A leucine in a loop of the target, a DUF433 domain-containing protein from Bacteroidota, sits among tyrosine, leucine and proline side chains of an antibody Fv. We follow a ranked series of variants of that Fv. All structures and binding effects here are computed, and none is measured.

Target: MENPFLHIVSDPEILSGKPCIAGTRISVGLIMEWLGTGGTVETIAAKHPLLNAELVMEAIRYAARFAKNEIIIEVQTAA

Starting Fv: VH: QVQLVQSGAEVKKPGASVKVSCKASGYTFTVQYIHWVRQAPGQGLEWIGYILPGRGWTYYNQKFKNRVTMTRDTSTSTAYMELSRLRSEDTAVYYCARLSIGKDSYSPFMGIWGQGTTLTVSS VL: DIQMTQSPSSLSASVGDRVTITCKASQSITDDLFNSLNWYQQKPGKAPKLLIYAVSNLQSGVPSRFSGSGSGTDFTLTISPVQAEDFATYYCQQTWDNPLTFGAGTKLELK

This is the structural model for those sequences.
Amino acid sequence: MENPFLHIVSDPEILSGKPCIAGTRISVGLIMEWLGTGGTVETIAAKHPLLNAELVMEAIRYAARFAKNEIIIEVQTAA
Amino acid sequence: QVQLVQSGAEVKKPGASVKVSCKASGYTFTVQYIHWVRQAPGQGLEWIGYILPGRGWTYYNQKFKNRVTMTRDTSTSTAYMELSRLRSEDTAVYYCARLSIGKDSYSPFMGIWGQGTTLTVSS
Amino acid sequence: DIQMTQSPSSLSASVGDRVTITCKASQSITDDLFNSLNWYQQKPGKAPKLLIYAVSNLQSGVPSRFSGSGSGTDFTLTISPVQAEDFATYYCQQTWDNPLTFGAGTKLELK
């Protein structure tokens, strides 16, 4: 219950384990690409029926934490 | 095996409420959407909404939004759908279904279905 | 809301026939990433069963006599040749936008 990324999931069968929104093939990377090409949290969430603004923000926070702490995350994931 | 098992048939009077359960097994309950779909006798399939059980986020078809509540209990891996202020038109089989994705597809599908719960609403 | 118009509402066929069922969406439901149309089979007293996802992908265990095609707003399910176990009701479904919606169904009956 204390996991801030409860809905970011890595499944080796989906995009070779890239972190995705739970139950989707929408990766954190794809969300960041949509933001970088003119999307907003609101427009991304509105266009994709399995997304909401909170899930998009969770992906953004995941990307931000990973960029800040990537070495620690990789060690914990590989254990 | 991935499985969804629903609660048994219900008979209710108009104005009452019903709560249908859907117990999941064989997968990580918190990270897969559970959708609810109903089918009135002799009719097609009608989507009610979904829950994402991790944080319990829901989305309801506008047709039902003031009468439906979807919840879950992560300790028992069980999703619930409650429908209030029942009418005779709510007589239907109610299904839960787990949303799935294919390896090479971005578009989801309902791959695993519960057995259905028959609701009869009559005076 | 995206309306899904299925036709015909029913049809009769013999074992061995080729059957085509169509589904038309009220707006485009496909693009470069998403092919947001699924086909389900339902037999009386049973839950629906996925046949085809994302327009044309056969679900595991579904016979190759089932096929799907289409893009944009127009989609087809083809059964060739029809077998005795294929007499059922077929539904298309879009997953492009909420609310998710199904076609009204096509009942395939033995002639």

Numbering runs sequentially along each chain, without an antibody scheme. The leucine is target Leu50, and around it lie heavy-chain Tyr33, Leu99 and Pro108. CDR-H2 faces target His7 and Leu55, while CDR-H3 reaches target Glu13 and Arg25. Each round edits the reference, meaning the best design so far, and is judged against it.

Round 1 changes light-chain Asp97 to Thr in CDR-L3, where the aspartate grazes target Ala46 and Pro49. The variant gains predicted affinity and becomes the reference. Threonine hydrogen-bonds to the backbone of target Ala46 and Lys47, probably because its hydroxyl can donate a hydrogen bond where a carboxylate cannot. Heavy-chain Val31 and Tyr50 meanwhile lose their hydrogen bonds to the target.

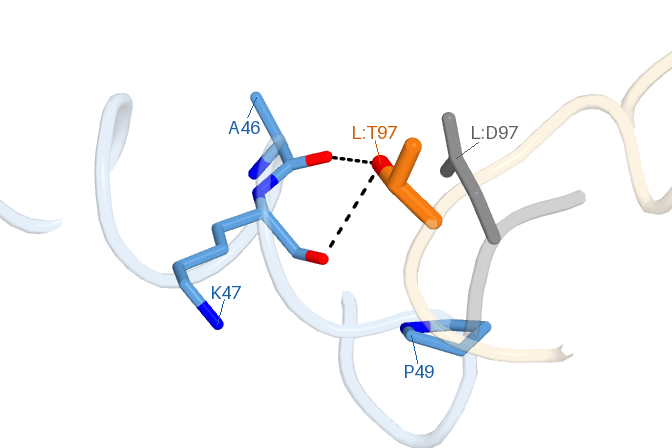
Light-chain Asp97 (gray) to Thr (orange), with target Ala46, Lys47 and Pro49 in blue. Here and below, any dashes link polar atoms that lie close in one sampled model; the discussion ignores those that don't recur across predictions.

Round 2 pairs heavy-chain Tyr33 to Val with light-chain Asn98 to Val. The CDR-H1 tyrosine lies against target Leu50 and hydrogen-bonds to its backbone, and the asparagine touches target Pro49. The computed verdict is a greatly impaired binder, which cannot be placed reliably on the target. Valine lacks tyrosine's reach and hydroxyl, a plausible cause, but either edit could be responsible.

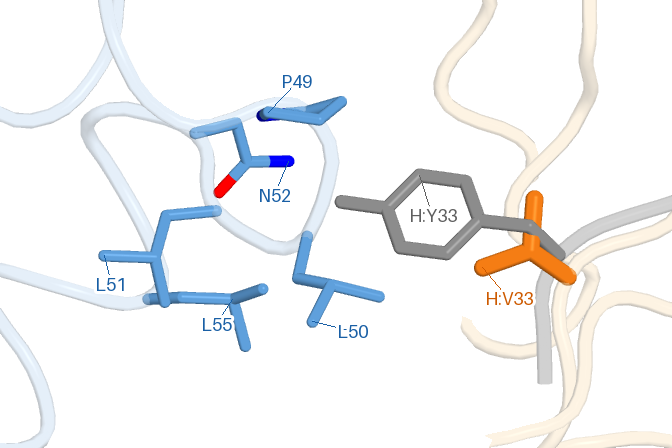
Heavy-chain Tyr33 to Val, laid onto the reference pose, near target Pro49, Leu50 and Leu55.

Round 3 changes heavy-chain Lys103 to Gln in CDR-H3. The lysine forms salt bridges with target Asp11 and Glu13, touches target Ile14, and makes a backbone hydrogen bond to target Arg25. The edit sharply impairs predicted binding, leaving no dependable pose. Neutral glutamine cannot form salt bridges, so the lost charge is the likely reason.

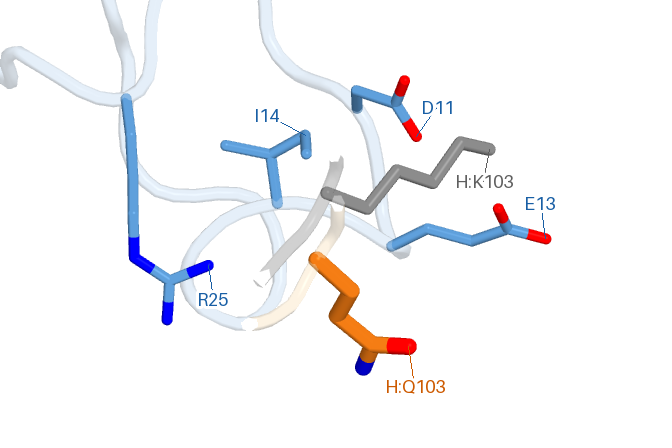
Heavy-chain Lys103 to Gln, with target Asp11, Glu13, Ile14 and Arg25.

Round 4 changes heavy-chain Tyr106 to Asn, replacing a CDR-H3 ring that rests on target Arg25. The variant loses much of its predicted affinity. Asparagine hydrogen-bonds to the backbone of that arginine and touches target Ile26 and Leu50, but heavy-chain Lys103 loses its salt bridge to target Glu13. The ring may help hold the loop so that those charges meet.

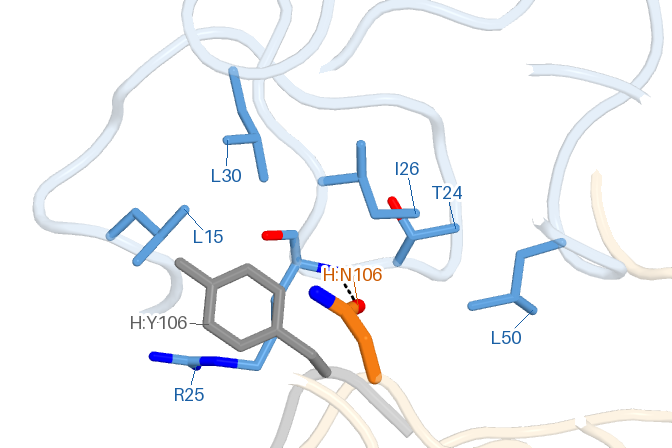
Heavy-chain Tyr106 to Asn, with target Arg25, Ile26, Leu30 and Leu50.

Round 5 changes heavy-chain Leu52 to Gln in CDR-H2, where the leucine meets Leu55 on a target helix. The prediction is an impaired binder. Glutamine finds no lasting contact, and heavy-chain Tyr33 lets go of target Leu50. A polar amide probably suits this nonpolar patch poorly.

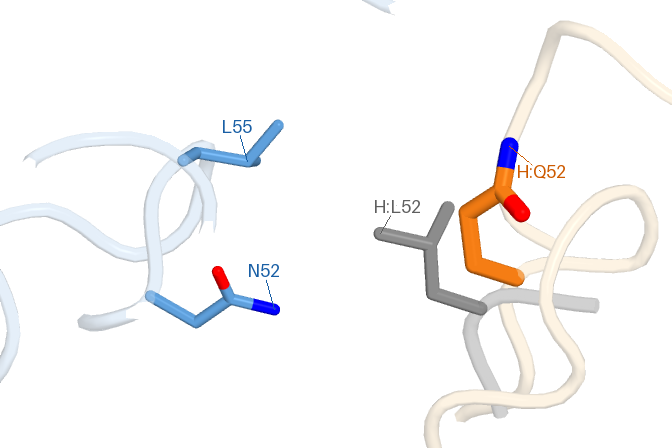
Heavy-chain Leu52 to Gln, beside target Asn52 and Leu55.

Round 6 changes heavy-chain Lys103 to Asn, again replacing the partner of target Asp11 and Glu13. Modelled binding falls steeply, and the pose is uncertain. Asparagine is shorter than glutamine and equally uncharged, so both results fit a need for positive charge near these acids.

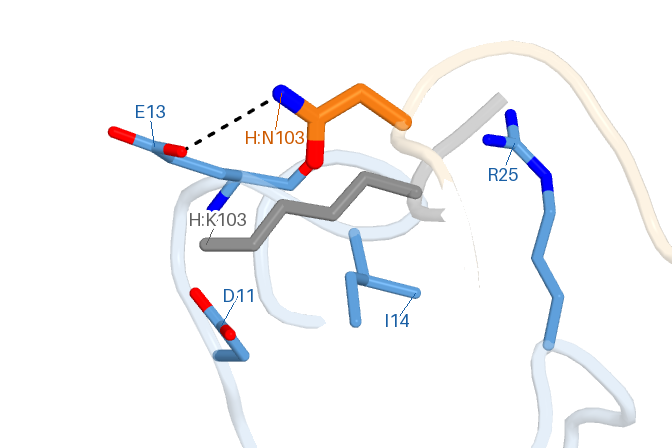
Heavy-chain Lys103 to Asn, with target Asp11, Glu13, Ile14 and Arg25.

Round 7 combines heavy-chain Asp104 to Tyr with light-chain Phe34 to His. The aspartate only brushes target Arg25, while the CDR-L1 phenylalanine lies against target Trp34 and His48. The variant is expected to bind far more weakly, and no trustworthy pose emerges. Extra bulk in CDR-H3 or a more polar ring in CDR-L1 could be to blame, and we cannot separate them.

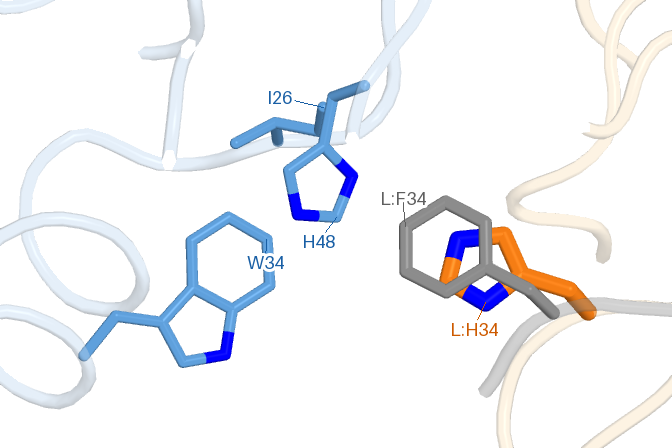
Light-chain Phe34 to His, with target Ile26, Trp34 and His48.

Round 8 changes heavy-chain Trp57 to Asn in CDR-H2, where the indole covers target Asn52, Glu54 and Leu55. The computed verdict is a much poorer binder. Asparagine hydrogen-bonds to target Glu54 but gives up the packing. A polar contact apparently cannot replace a broad nonpolar face here.

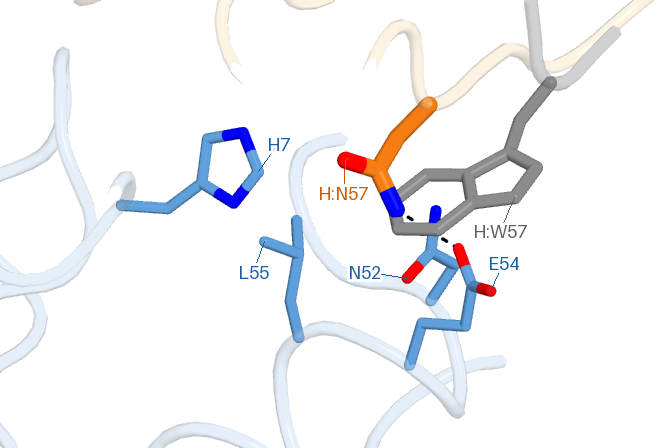
Heavy-chain Trp57 to Asn, with target His7, Asn52, Glu54 and Leu55.

Round 9 joins heavy-chain Arg55 to Ser, in CDR-H2, with light-chain Leu100 to Phe, in CDR-L3. The arginine skims target Leu6, and the leucine touches target Pro49. The pair improves predicted binding, and both edits enter the reference. Serine touches and hydrogen-bonds to target His7, phenylalanine rests on the proline, and heavy-chain Val31 and Tyr50 regain their hydrogen bonds. Aromatic rings often sit well against proline, but this round credits neither edit alone.

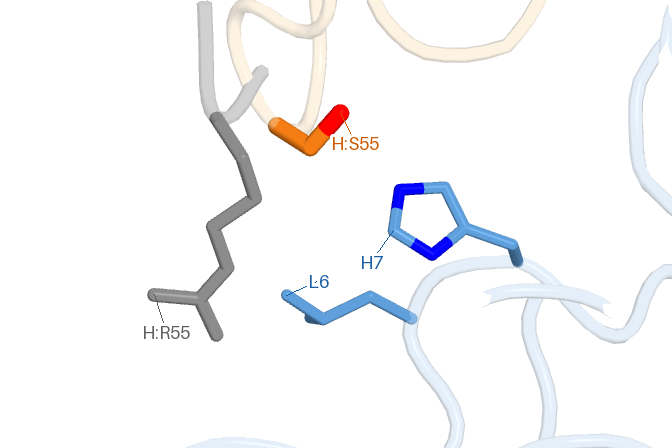
Heavy-chain Arg55 to Ser, beside target Leu6 and His7.

Round 10 makes two heavy-chain edits, His35 to Ala and Tyr106 to Pro. The CDR-H1 histidine scarcely reaches target Leu50, and the tyrosine lies on target Arg25 and Leu30. The variant loses a great deal of predicted affinity. Alanine has no stable contact, proline keeps only the arginine, and heavy-chain Leu99 leaves target Leu50. Losing the aromatic ring may matter, as in round 4, though proline's rigidity or the smaller alanine could contribute.

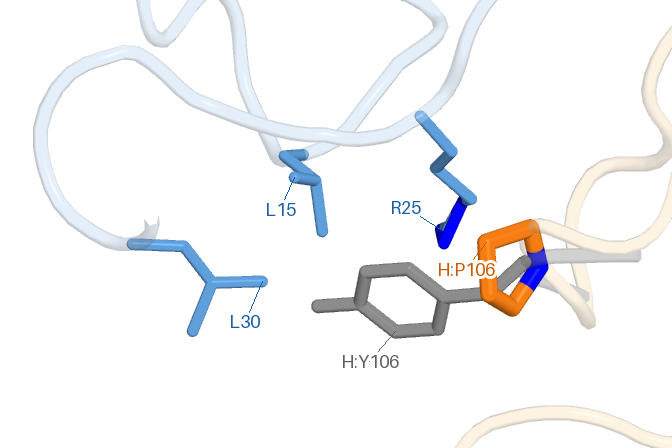
Heavy-chain Tyr106 to Pro, with target Leu15, Arg25 and Leu30.

Round 11 changes heavy-chain Trp57 to Phe. In this reference the indole touches target Leu50, Leu51, Asn52 and Leu55. The prediction is an improved binder, which becomes the reference. Phenylalanine lies against target His7, Asn52, Glu54 and Leu55. Read with round 8, this suggests that the patch prefers a nonpolar ring, with the smaller ring fitting better.

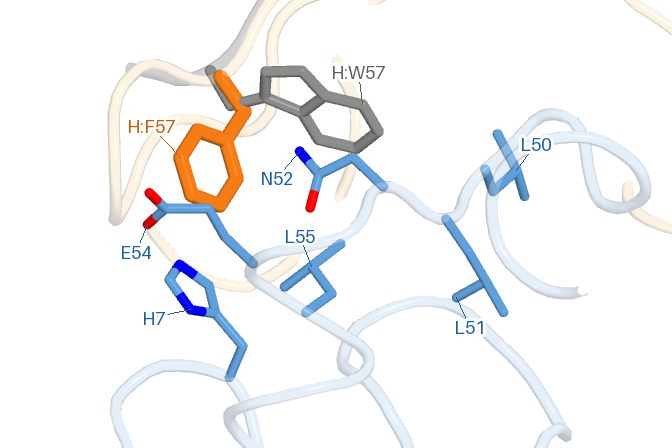
Heavy-chain Trp57 to Phe, with target His7, Leu50, Asn52, Glu54 and Leu55.

Round 12 makes two heavy-chain edits in CDR-H3, Lys103 to Gln and Pro108 to Phe. The lysine pairs with target Glu13, and the proline touches target Leu50. Together the edits severely impair modelled binding, with no reliable placement. The glutamine edit was damaging alone in round 3 and may suffice here, so we learn little about the phenylalanine.

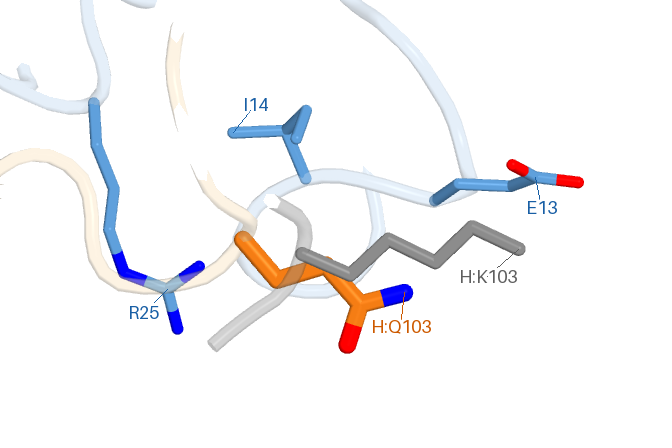
Heavy-chain Lys103 to Gln, laid onto the reference pose, near target Glu13, Ile14 and Arg25.

Round 13 changes heavy-chain Phe57 to Tyr and light-chain Phe100 to Tyr. The first ring covers target His7, Asn52, Glu54 and Leu55, and the second meets target Pro49. The variant loses predicted affinity. Heavy-chain Tyr57 retains only target Asn52, light-chain Tyr100 stays on the proline, and heavy-chain Pro108 leaves target Leu50. The contacts suggest that a hydroxyl fits poorly in the CDR-H2 position, although neither edit is tested alone.

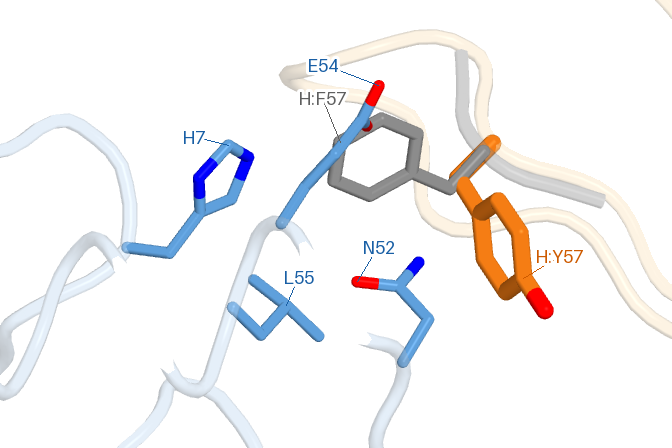
Heavy-chain Phe57 to Tyr, with target His7, Asn52, Glu54 and Leu55.

Round 14 changes heavy-chain Ser105 to Asp in CDR-H3, where the serine grazes target Arg25. The computed verdict is a far weaker binder. Despite its opposite charge, aspartate still only grazes the arginine, and heavy-chain Lys103 loses its salt bridge to target Glu13. The added negative charge may divert the lysine or shift the loop.

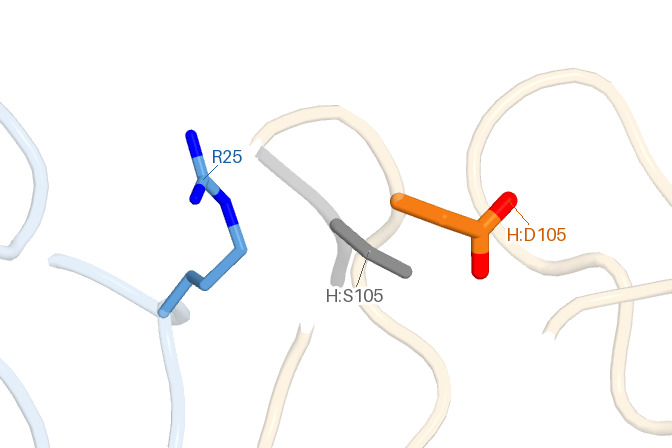
Heavy-chain Ser105 to Asp, beside target Arg25.

Round 15 changes heavy-chain Ser55 to Arg, putting the starting residue where serine touches and hydrogen-bonds to target His7. The edit improves predicted binding and joins the reference. Arginine also lies against that histidine, with a backbone hydrogen bond, so the contacts do not explain the gain. The result hints that light-chain Phe100 drove round 9, though the background has since changed.

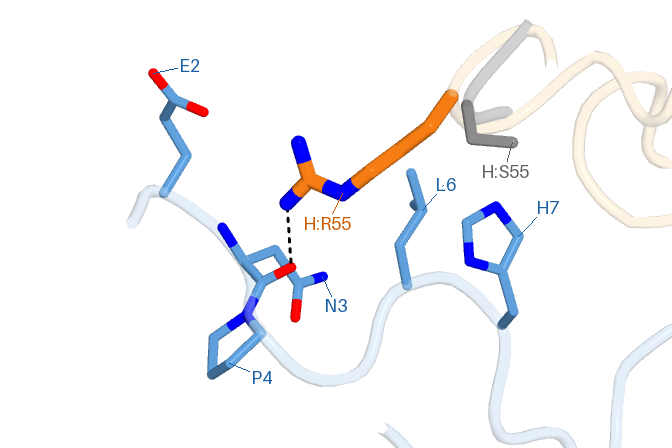
Heavy-chain Ser55 to Arg, with target Glu2, Asn3, Pro4, Leu6 and His7.

Round 16 changes heavy-chain Ser105 to Thr, again at the fringe of target Arg25. The variant roughly keeps its predicted affinity, and the reference stays as it is. Threonine makes the same marginal contact, suggesting that a small neutral side chain is tolerated where aspartate is not.

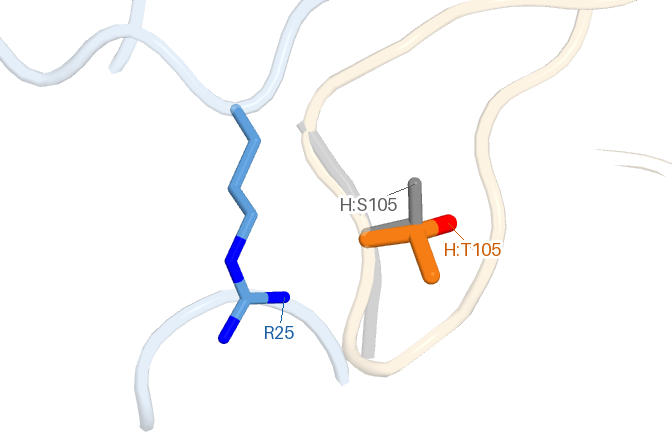
Heavy-chain Ser105 to Thr, beside target Arg25.

The best design is that of round 15, which has a confidently modelled interface and is predicted to bind far better than the start. It carries light-chain Asp97 to Thr, light-chain Leu100 to Phe and heavy-chain Trp57 to Phe.

Final Fv: VH: QVQLVQSGAEVKKPGASVKVSCKASGYTFTVQYIHWVRQAPGQGLEWIGYILPGRGFTYYNQKFKNRVTMTRDTSTSTAYMELSRLRSEDTAVYYCARLSIGKDSYSPFMGIWGQGTTLTVSS VL: DIQMTQSPSSLSASVGDRVTITCKASQSITDDLFNSLNWYQQKPGKAPKLLIYAVSNLQSGVPSRFSGSGSGTDFTLTISPVQAEDFATYYCQQTWTNPFTFGAGTKLELK

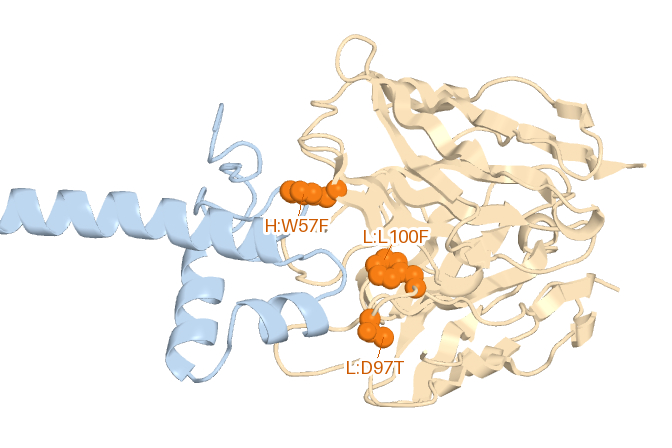
The final complex, with the target pale blue, the binder pale orange and side chains that differ from the start as orange spheres.

Against this target, the predictions favor a binder that surrounds target Pro49 and Leu50 with nonpolar surface and hydrogen-bonds to the nearby backbone. Heavy-chain Tyr33, Tyr50, Leu99 and Pro108 share that work with light-chain Thr97, Asn98 and Phe100, though most are not tested singly. Facing target His7 and Leu55, they favor nonpolar heavy-chain Leu52 and the compact ring of Phe57, with Arg55 alongside. In CDR-H3, they favor positively charged heavy-chain Lys103 for target Glu13, aromatic heavy-chain Tyr106 over target Arg25, and a small neutral residue at heavy-chain position 105. On the heavy chain, they argue against amides at 52, 57 and 106, an acid at 105, and losing the charge at 103.